The target is an HhH-GPD domain-containing protein, and the sequence used here may be a single domain of it.

Target sequence: MIKPMVDHLMVQQQIKAPYKKWKHMVAVMCLNLTYRKHVKIILPKLFSRYPSPEAYLRGRLKTQQEMLKPLGMWEVRSRRIRKMTEQYLTWNKKEASDLHGIGKYGSDSYQIFFFNNIPPNVQDKELRKYIDKLVG

The binding site combines helices and loops. On the target, it takes in the stretch from A17 to K21, the stretch from Y88 to K94, and E54 and F115.

The starting binder is an 82-residue minibinder: GSLSDAEVADLEEIVDKMFILAGDNIPKNAKKIKALEKEAAKKYKHSSAYKILMKNYRLIKAKAAKKAAAKASGKKSSSKKN

A model of the two together, with the target as the first chain:
Amino acid sequence: MIKPMVDHLMVQQQIKAPYKKWKHMVAVMCLNLTYRKHVKIILPKLFSRYPSPEAYLRGRLKTQQEMLKPLGMWEVRSRRIRKMTEQYLTWNKKEASDLHGIGKYGSDSYQIFFFNNIPPNVQDKELRKYIDKLVG
Amino acid sequence: GSLSDAEVADLEEIVDKMFILAGDNIPKNAKKIKALEKEAAKKYKHSSAYKILMKNYRLIKAKAAKKAAAKASGKKSSSKKN
């Protein structure tokens, strides 16, 4: 039986192709200042409704705000996700912190999960645990 | 004609490699970029996913070419610490 990783990383690792990098950034922004249990319920619904960045941008902001309500801060969160998604369309896929609303956690997890690169000074405890498994 | 999830993921990976190479150095990476462009077209050129991803790629490539031209006539570069 394959055991899932901790809840925080499990949300990110259960993101399914296609558009895993975009979905990763959305998940990072949803995990900010919210309860993980709510993110785990909301993200599959959100990505079923908006399976790609282009689908998300065609969506109505009001609908997206309603879907994000259980996470709190839905007005700010929905606007930040939309702005990040606009930038994503022409983002060169190098540095995730170039994207609006993505900071050190998002950039570190992007490097770890998509490039197997271990960034310096990783502060998130769940990312630290994951790194320890990779090295040894 | 829609692609399967696996086919879209394959296409996305090809295009992401082109994004990275074009953002790094178009003249240096020209052969690699051209090979990836040919692969994407050969496999997926008739799909809606290809049209969308290649449209976005062409915008990034044009932006990278502009940046390279500006750098050749004037110089600014920076590095950031972690």

Its helix 1 lies against the target's P18, Y19 and N92 and the lysines K21, K93 and K94, while its helix 3 meets the target's E54, L89 and T90. All structures and binding outcomes described here are computed, and none is measured. Each mutant is made from the best design so far and compared with it, and a mutation is carried forward only if it improves predicted binding.

## Mutant 1: I20Q

The binder's I20, in helix 1, rests against the target's K93, and I20Q makes it polar. In summary, the prediction for I20Q is a setback. The mutant cannot be placed reliably on the target, so its contacts are unknown. A lysine has a long hydrocarbon stem beneath its charge, which probably suits a nonpolar neighbor better than an amide.

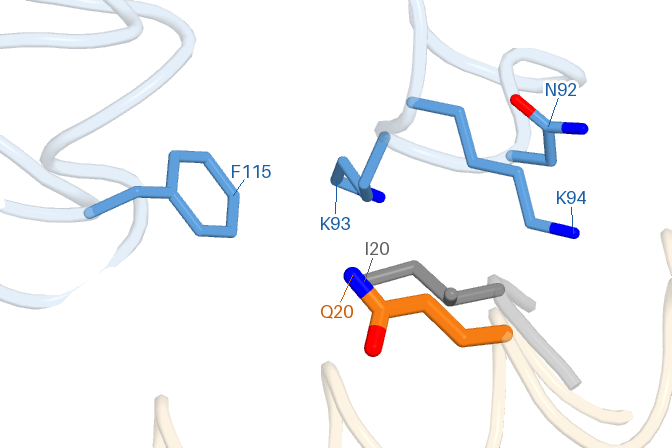
I20Q, with the old side chain in gray, the new one in orange, and the target's N92, K93, K94 and F115 in blue. Here and below, any dashes link polar atoms that lie close in one sampled model; the text goes by what most predictions agree on, which may be fewer bonds.

## Mutant 2: D24I

D24I replaces a helix 1 aspartate that forms a salt bridge with the target's K94. According to the prediction, this mutant binds worse than the starting design. Its position on the target is uncertain, but isoleucine has no charge to pair with lysine, a likely reason for the loss.

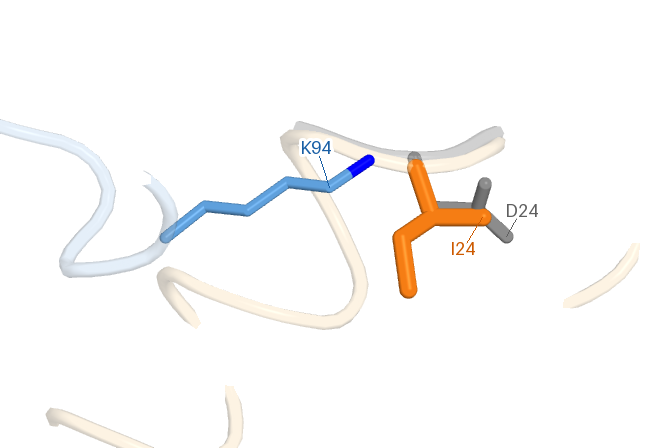
D24I beside the target's K94.

## Mutant 3: L53I

In helix 3, the binder's L53 only grazes the target's Y19. Following L53I, the binder is predicted to bind more weakly. No dependable arrangement of the complex emerges. Isoleucine branches closer to the backbone than leucine, so it may reach the tyrosine less easily or sit less comfortably in the helix.

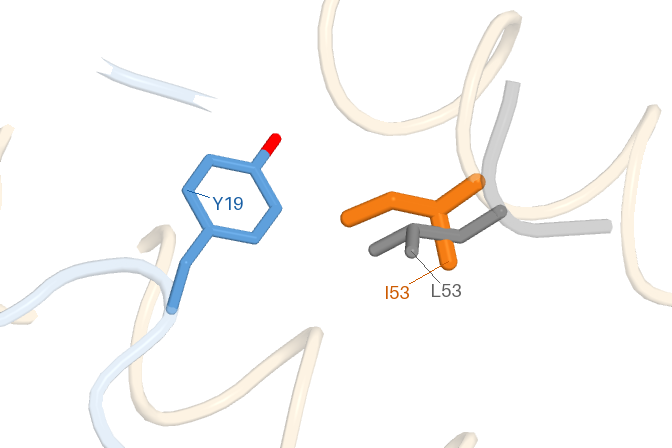
L53I near the target's Y19.

## Mutant 4: E12L

E12L changes a helix 1 glutamate that lies against the target's Y19 and hydrogen-bonds to its backbone. The mutation appears highly detrimental to predicted binding. The new contacts are unresolved, but a leucine side chain cannot accept a hydrogen bond, which would leave that backbone without its partner.

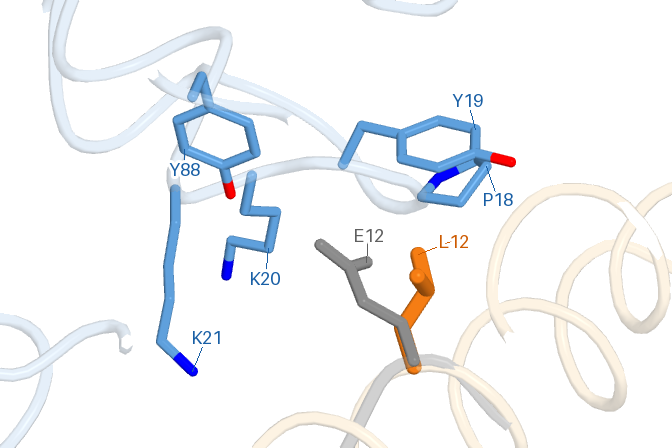
E12L laid onto the earlier design's pose, with the target's P18, Y19, K20, K21 and Y88.

## Mutant 5: L53M

L53M puts methionine where the binder's leucine just brushes the target's Y19. Modelled engagement of the target intensifies, and this mutant becomes the best design so far. M53 now packs against the tyrosine, probably because its longer, unbranched side chain spans a gap that leucine leaves open. L53M is carried forward.

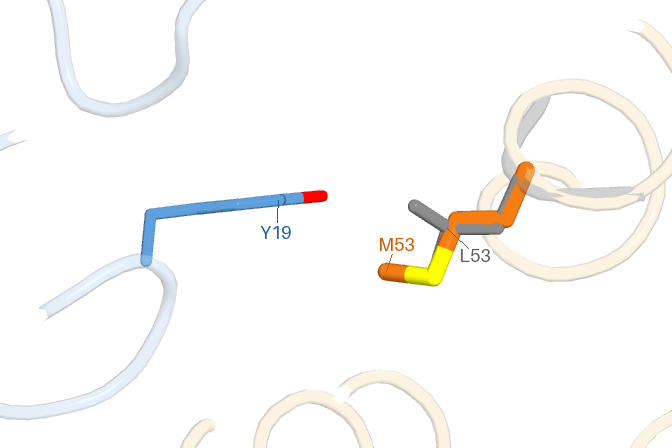
L53M beside the target's Y19.

## Mutant 6: N56V

N56V replaces a helix 3 asparagine that hydrogen-bonds to the target's E54 and touches its L89. The computed verdict on N56V is a large setback. The mutant finds no convincing placement. Valine's side chain cannot donate a hydrogen bond, and it may shield the target's carboxylate from water while offering nothing in return.

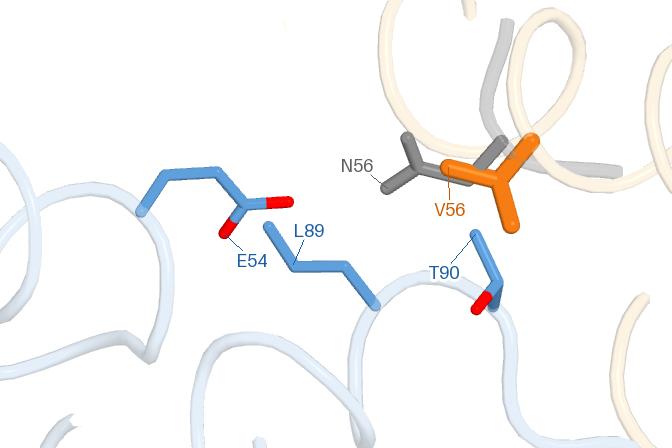
N56V with the target's E54, L89 and T90.

## Mutant 7: L59H

The binder's L59, in helix 3, leans on the target's T90. The L59H mutant is predicted to bind worse than the best design so far. H59 makes no lasting contact with the target, suggesting that its rigid ring fits the threonine less well than an aliphatic chain does.

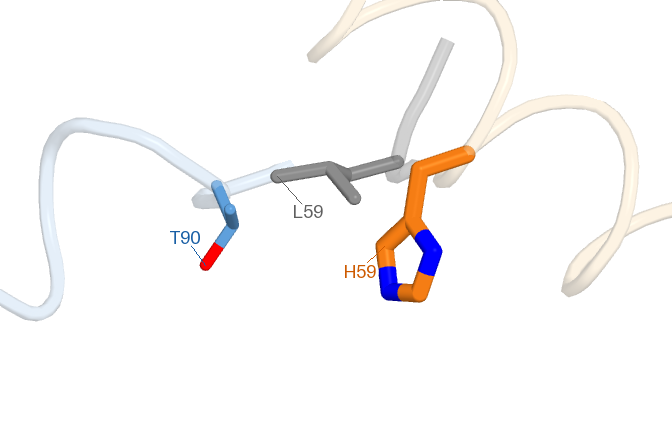
L59H near the target's T90.

## Mutant 8: F19Q

In helix 1, the binder's F19 lies across the target's N92 and K93. After F19Q, binding is expected to be weaker. Q19 hydrogen-bonds to the target's K93 but no longer packs against N92. A new hydrogen bond need not be a net gain, and this one may fail to repay the cost of taking polar groups out of water.

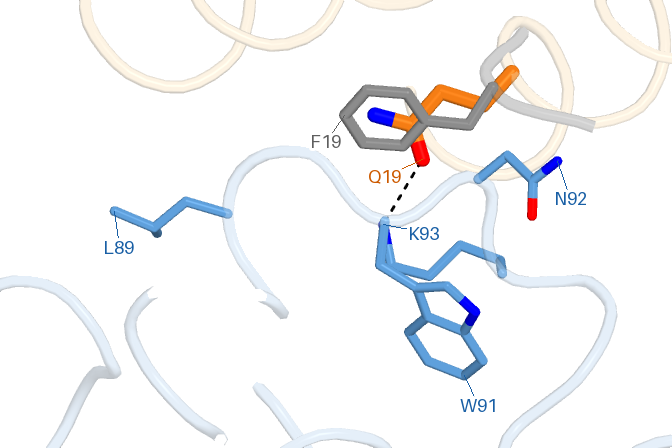
F19Q with the target's L89, W91, N92 and K93.

## Mutant 9: D16Y

The binder's D16, in helix 1, forms salt bridges with the target's K21 and K93 and also presses against the latter. D16Y looks very damaging to computed binding. Where the mutant would sit is unclear. Tyrosine removes the negative charge shared by these lysines, the likely cause, and its bulk may add to the problem.

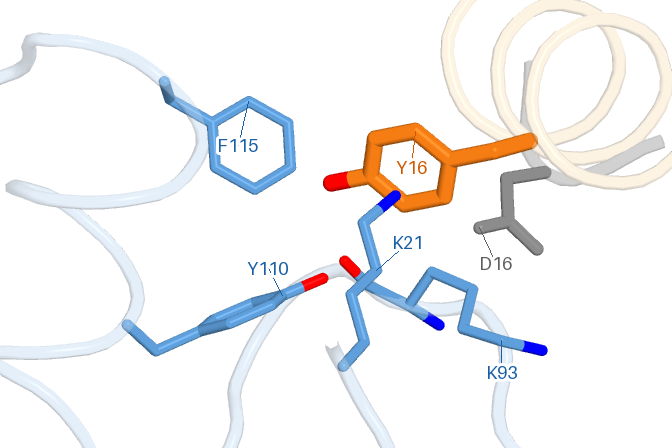
D16Y laid onto the earlier design's pose, with the target's K21, K93, Y110 and F115.

## Mutant 10: N25G

N25G removes the side chain of a binder loop residue that has no stable contact with the target. Predicted engagement stays about the same, so the mutation is not kept. G25 makes no consistent contact either, which plausibly explains why the exchange matters so little.

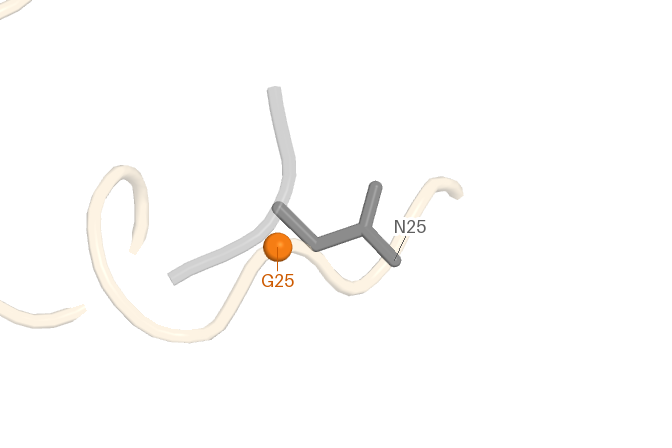
N25G, with no target residue close enough to be drawn.

## Mutant 11: E12K

E12K reverses the charge of the binder glutamate that hydrogen-bonds to the backbone of the target's Y19. In short, E12K is a major predicted setback. No trustworthy picture of its contacts is available. Lysine cannot replace glutamate as a hydrogen-bond acceptor, and nearby target lysines may repel it.

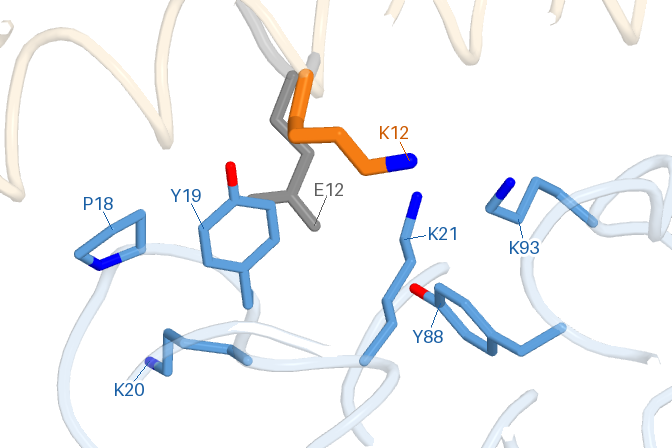
E12K laid onto the earlier design's pose, with the target's P18, Y19, K20, K21, Y88 and K93.

## Mutant 12: I20E

In the best design so far, the binder's I20 nestles against the target's K93, K94 and F115. By the prediction, the I20E mutant binds far worse than that design. Its bound position is undetermined. Although an acid might seem a natural match for lysines, this spot probably presents their hydrocarbon stems, which form a nonpolar patch with the phenylalanine.

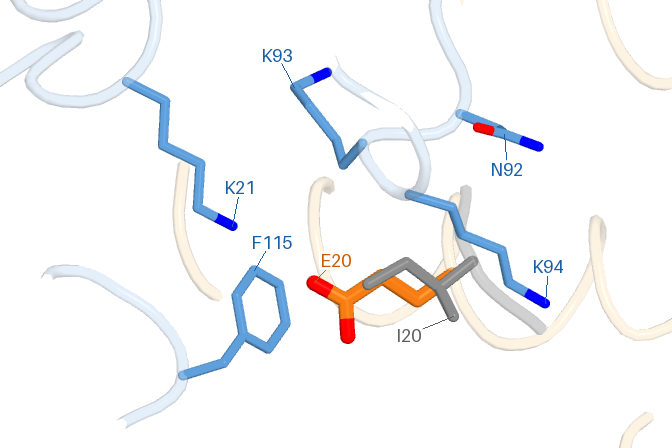
I20E with the target's K21, N92, K93, K94 and F115.

## Mutant 13: D16N

D16N substitutes a neutral amide for the binder aspartate that bridges the target's K21 and K93. With this mutation, modelled binding is much weaker. The geometry of the complex is uncertain, but the comparison is informative. Asparagine is nearly the same size and shape as aspartate, so the charge itself seems to be what matters.

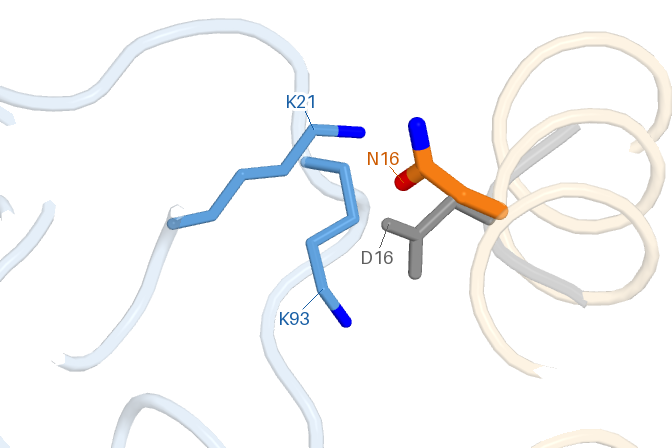
D16N laid onto the earlier design's pose, with the target's K21 and K93.

## Mutant 14: D5F

Near the start of helix 1, the binder's D5 touches the target's P18. D5F appears severely harmful to predicted binding. The mutant has no well-defined placement, and the original contact does not explain so large a loss, since aromatic rings often pack well against proline.

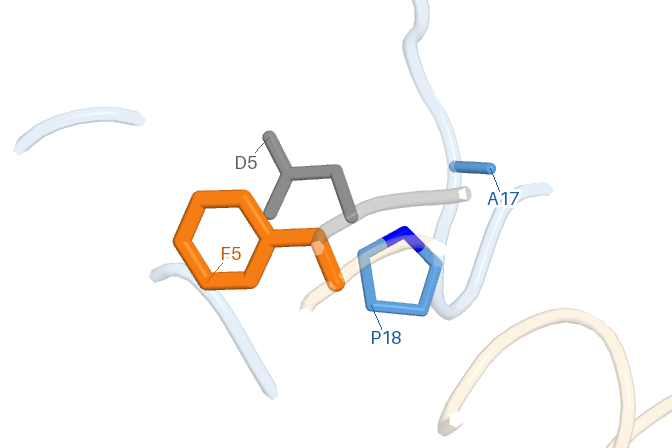
D5F with the target's A17 and P18.

## Mutant 15: L59K

L59K puts lysine in place of the binder leucine that rests on the target's T90. Computed engagement strengthens, and L59K joins L53M in the best design so far. K59 keeps the contact with the threonine. Its hydrocarbon stem may do the packing while its charged tip stays in water, though the contacts alone do not account for the gain.

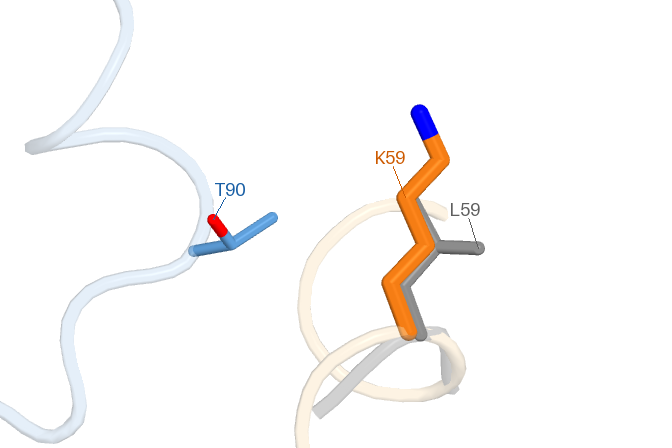
L59K beside the target's T90.

## Mutant 16: D24K

D24K reverses the charge of the binder aspartate that pairs with the target's K94 in the starting design. The predicted result is a severe setback. The new contacts cannot be assigned reliably. Repulsion between the lysines would be a reasonable explanation for a large loss here, where the uncharged D24I gives a more ordinary one.

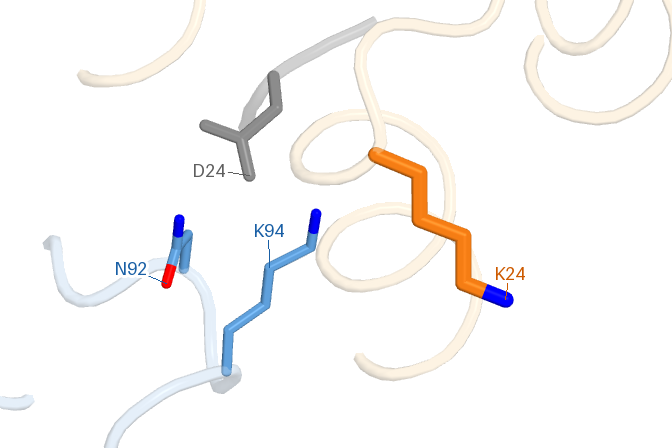
D24K laid onto the earlier design's pose, with the target's N92 and K94.

## Mutant 17: E12M

The binder's E12 both packs against the target's Y19 and bonds to its backbone. The prediction has the E12M mutant binding far worse than the best design so far. No clear binding mode emerges. Methionine is long and flexible like glutamate, so this result, together with E12L and E12K, points to the carboxylate as the important feature.

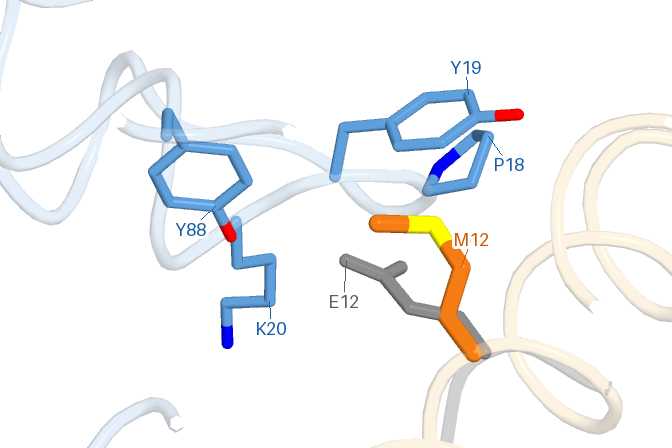
E12M laid onto the earlier design's pose, with the target's P18, Y19, K20 and Y88.

## Mutant 18: M53N

M53N exchanges the binder methionine lying against the target's Y19 for asparagine. Predicted engagement wanes sharply, so M53 stays. The mutant's placement is in doubt, but asparagine is probably too short and too polar to pack against the tyrosine as methionine does.

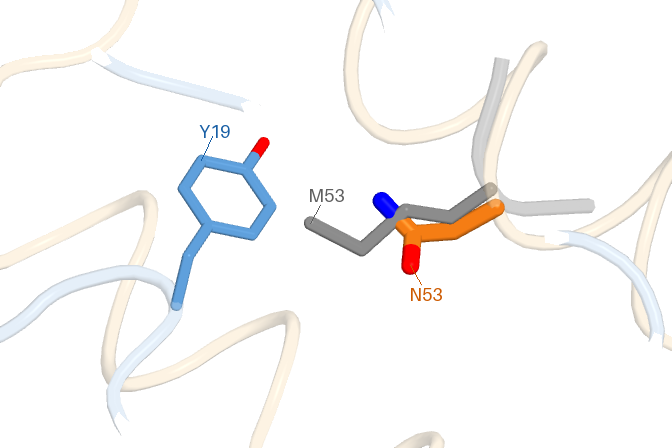
M53N laid onto the earlier design's pose, with the target's Y19.

## Mutant 19: F19A

F19A trims the binder phenylalanine that covers the target's N92 and K93 down to a methyl group. The mutation appears highly beneficial to predicted binding and is kept. A19 still touches the target's N92. In helix 3, the binder's I60 gains a contact with that same asparagine, and its K63 gains a hydrogen bond to the backbone of the target's T90. Removing the ring probably lets helix 3 settle closer, a benefit that the larger, polar glutamine of F19Q may not offer.

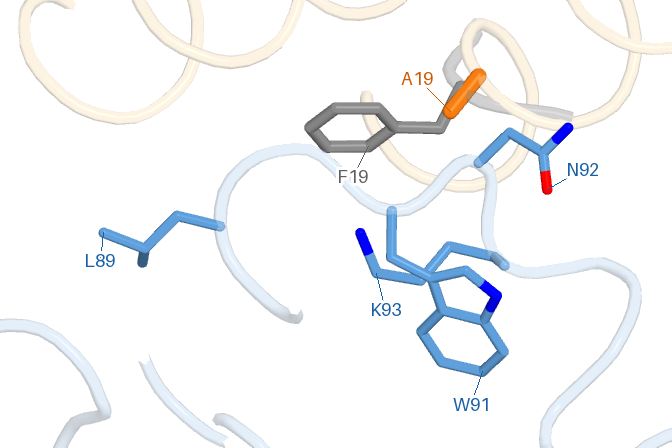
F19A with the target's L89, W91, N92 and K93.

## What this target wants from a binder

The best design overall is F19A+L53M+L59K. It is predicted to bind far better than the starting design, and its interface is modelled with confidence.

Final sequence: GSLSDAEVADLEEIVDKMAILAGDNIPKNAKKIKALEKEAAKKYKHSSAYKIMMKNYRKIKAKAAKKAAAKASGKKSSSKKN

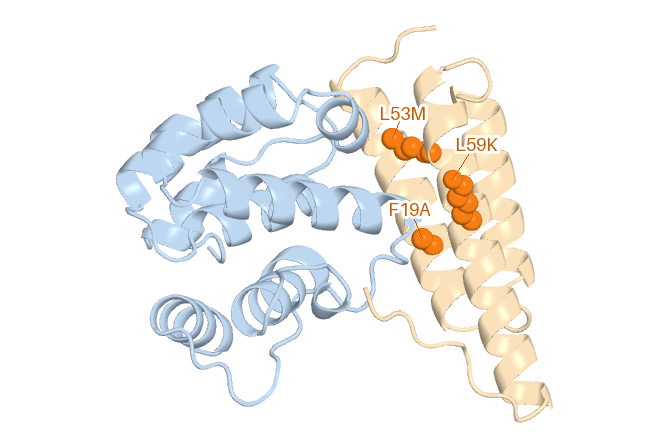
The whole final complex, with the target in pale blue, the binder in pale orange, and the side chains changed by F19A+L53M+L59K as orange spheres.

On binder helix 1, the predictions favor acids at specific places: E12 for the backbone of the target's Y19, and D16 for the target's K21 and K93. They also favor keeping the binder's D5 and D24, although the role of D5 is unexplained and the D24 salt bridge is not seen in the final interface. Binder position 20 does best with nonpolar isoleucine against the target's K93, K94 and F115, and position 19 with a small alanine beside the target's N92.

On binder helix 3, they favor a long, flexible, nonpolar side chain at 53 for the target's Y19, a hydrogen-bond donor at 56 for the target's E54, and lysine at 59 against the target's T90. The binder's V8, A9, I52, I60 and K63 complete the modelled interface, but their preferences are untested.

The predictions argue against neutralizing or reversing the binder's interface acids, making position 20 polar, or putting valine at 56. They likewise disfavor bulk at 19, a short polar or beta-branched residue at 53, and histidine at 59.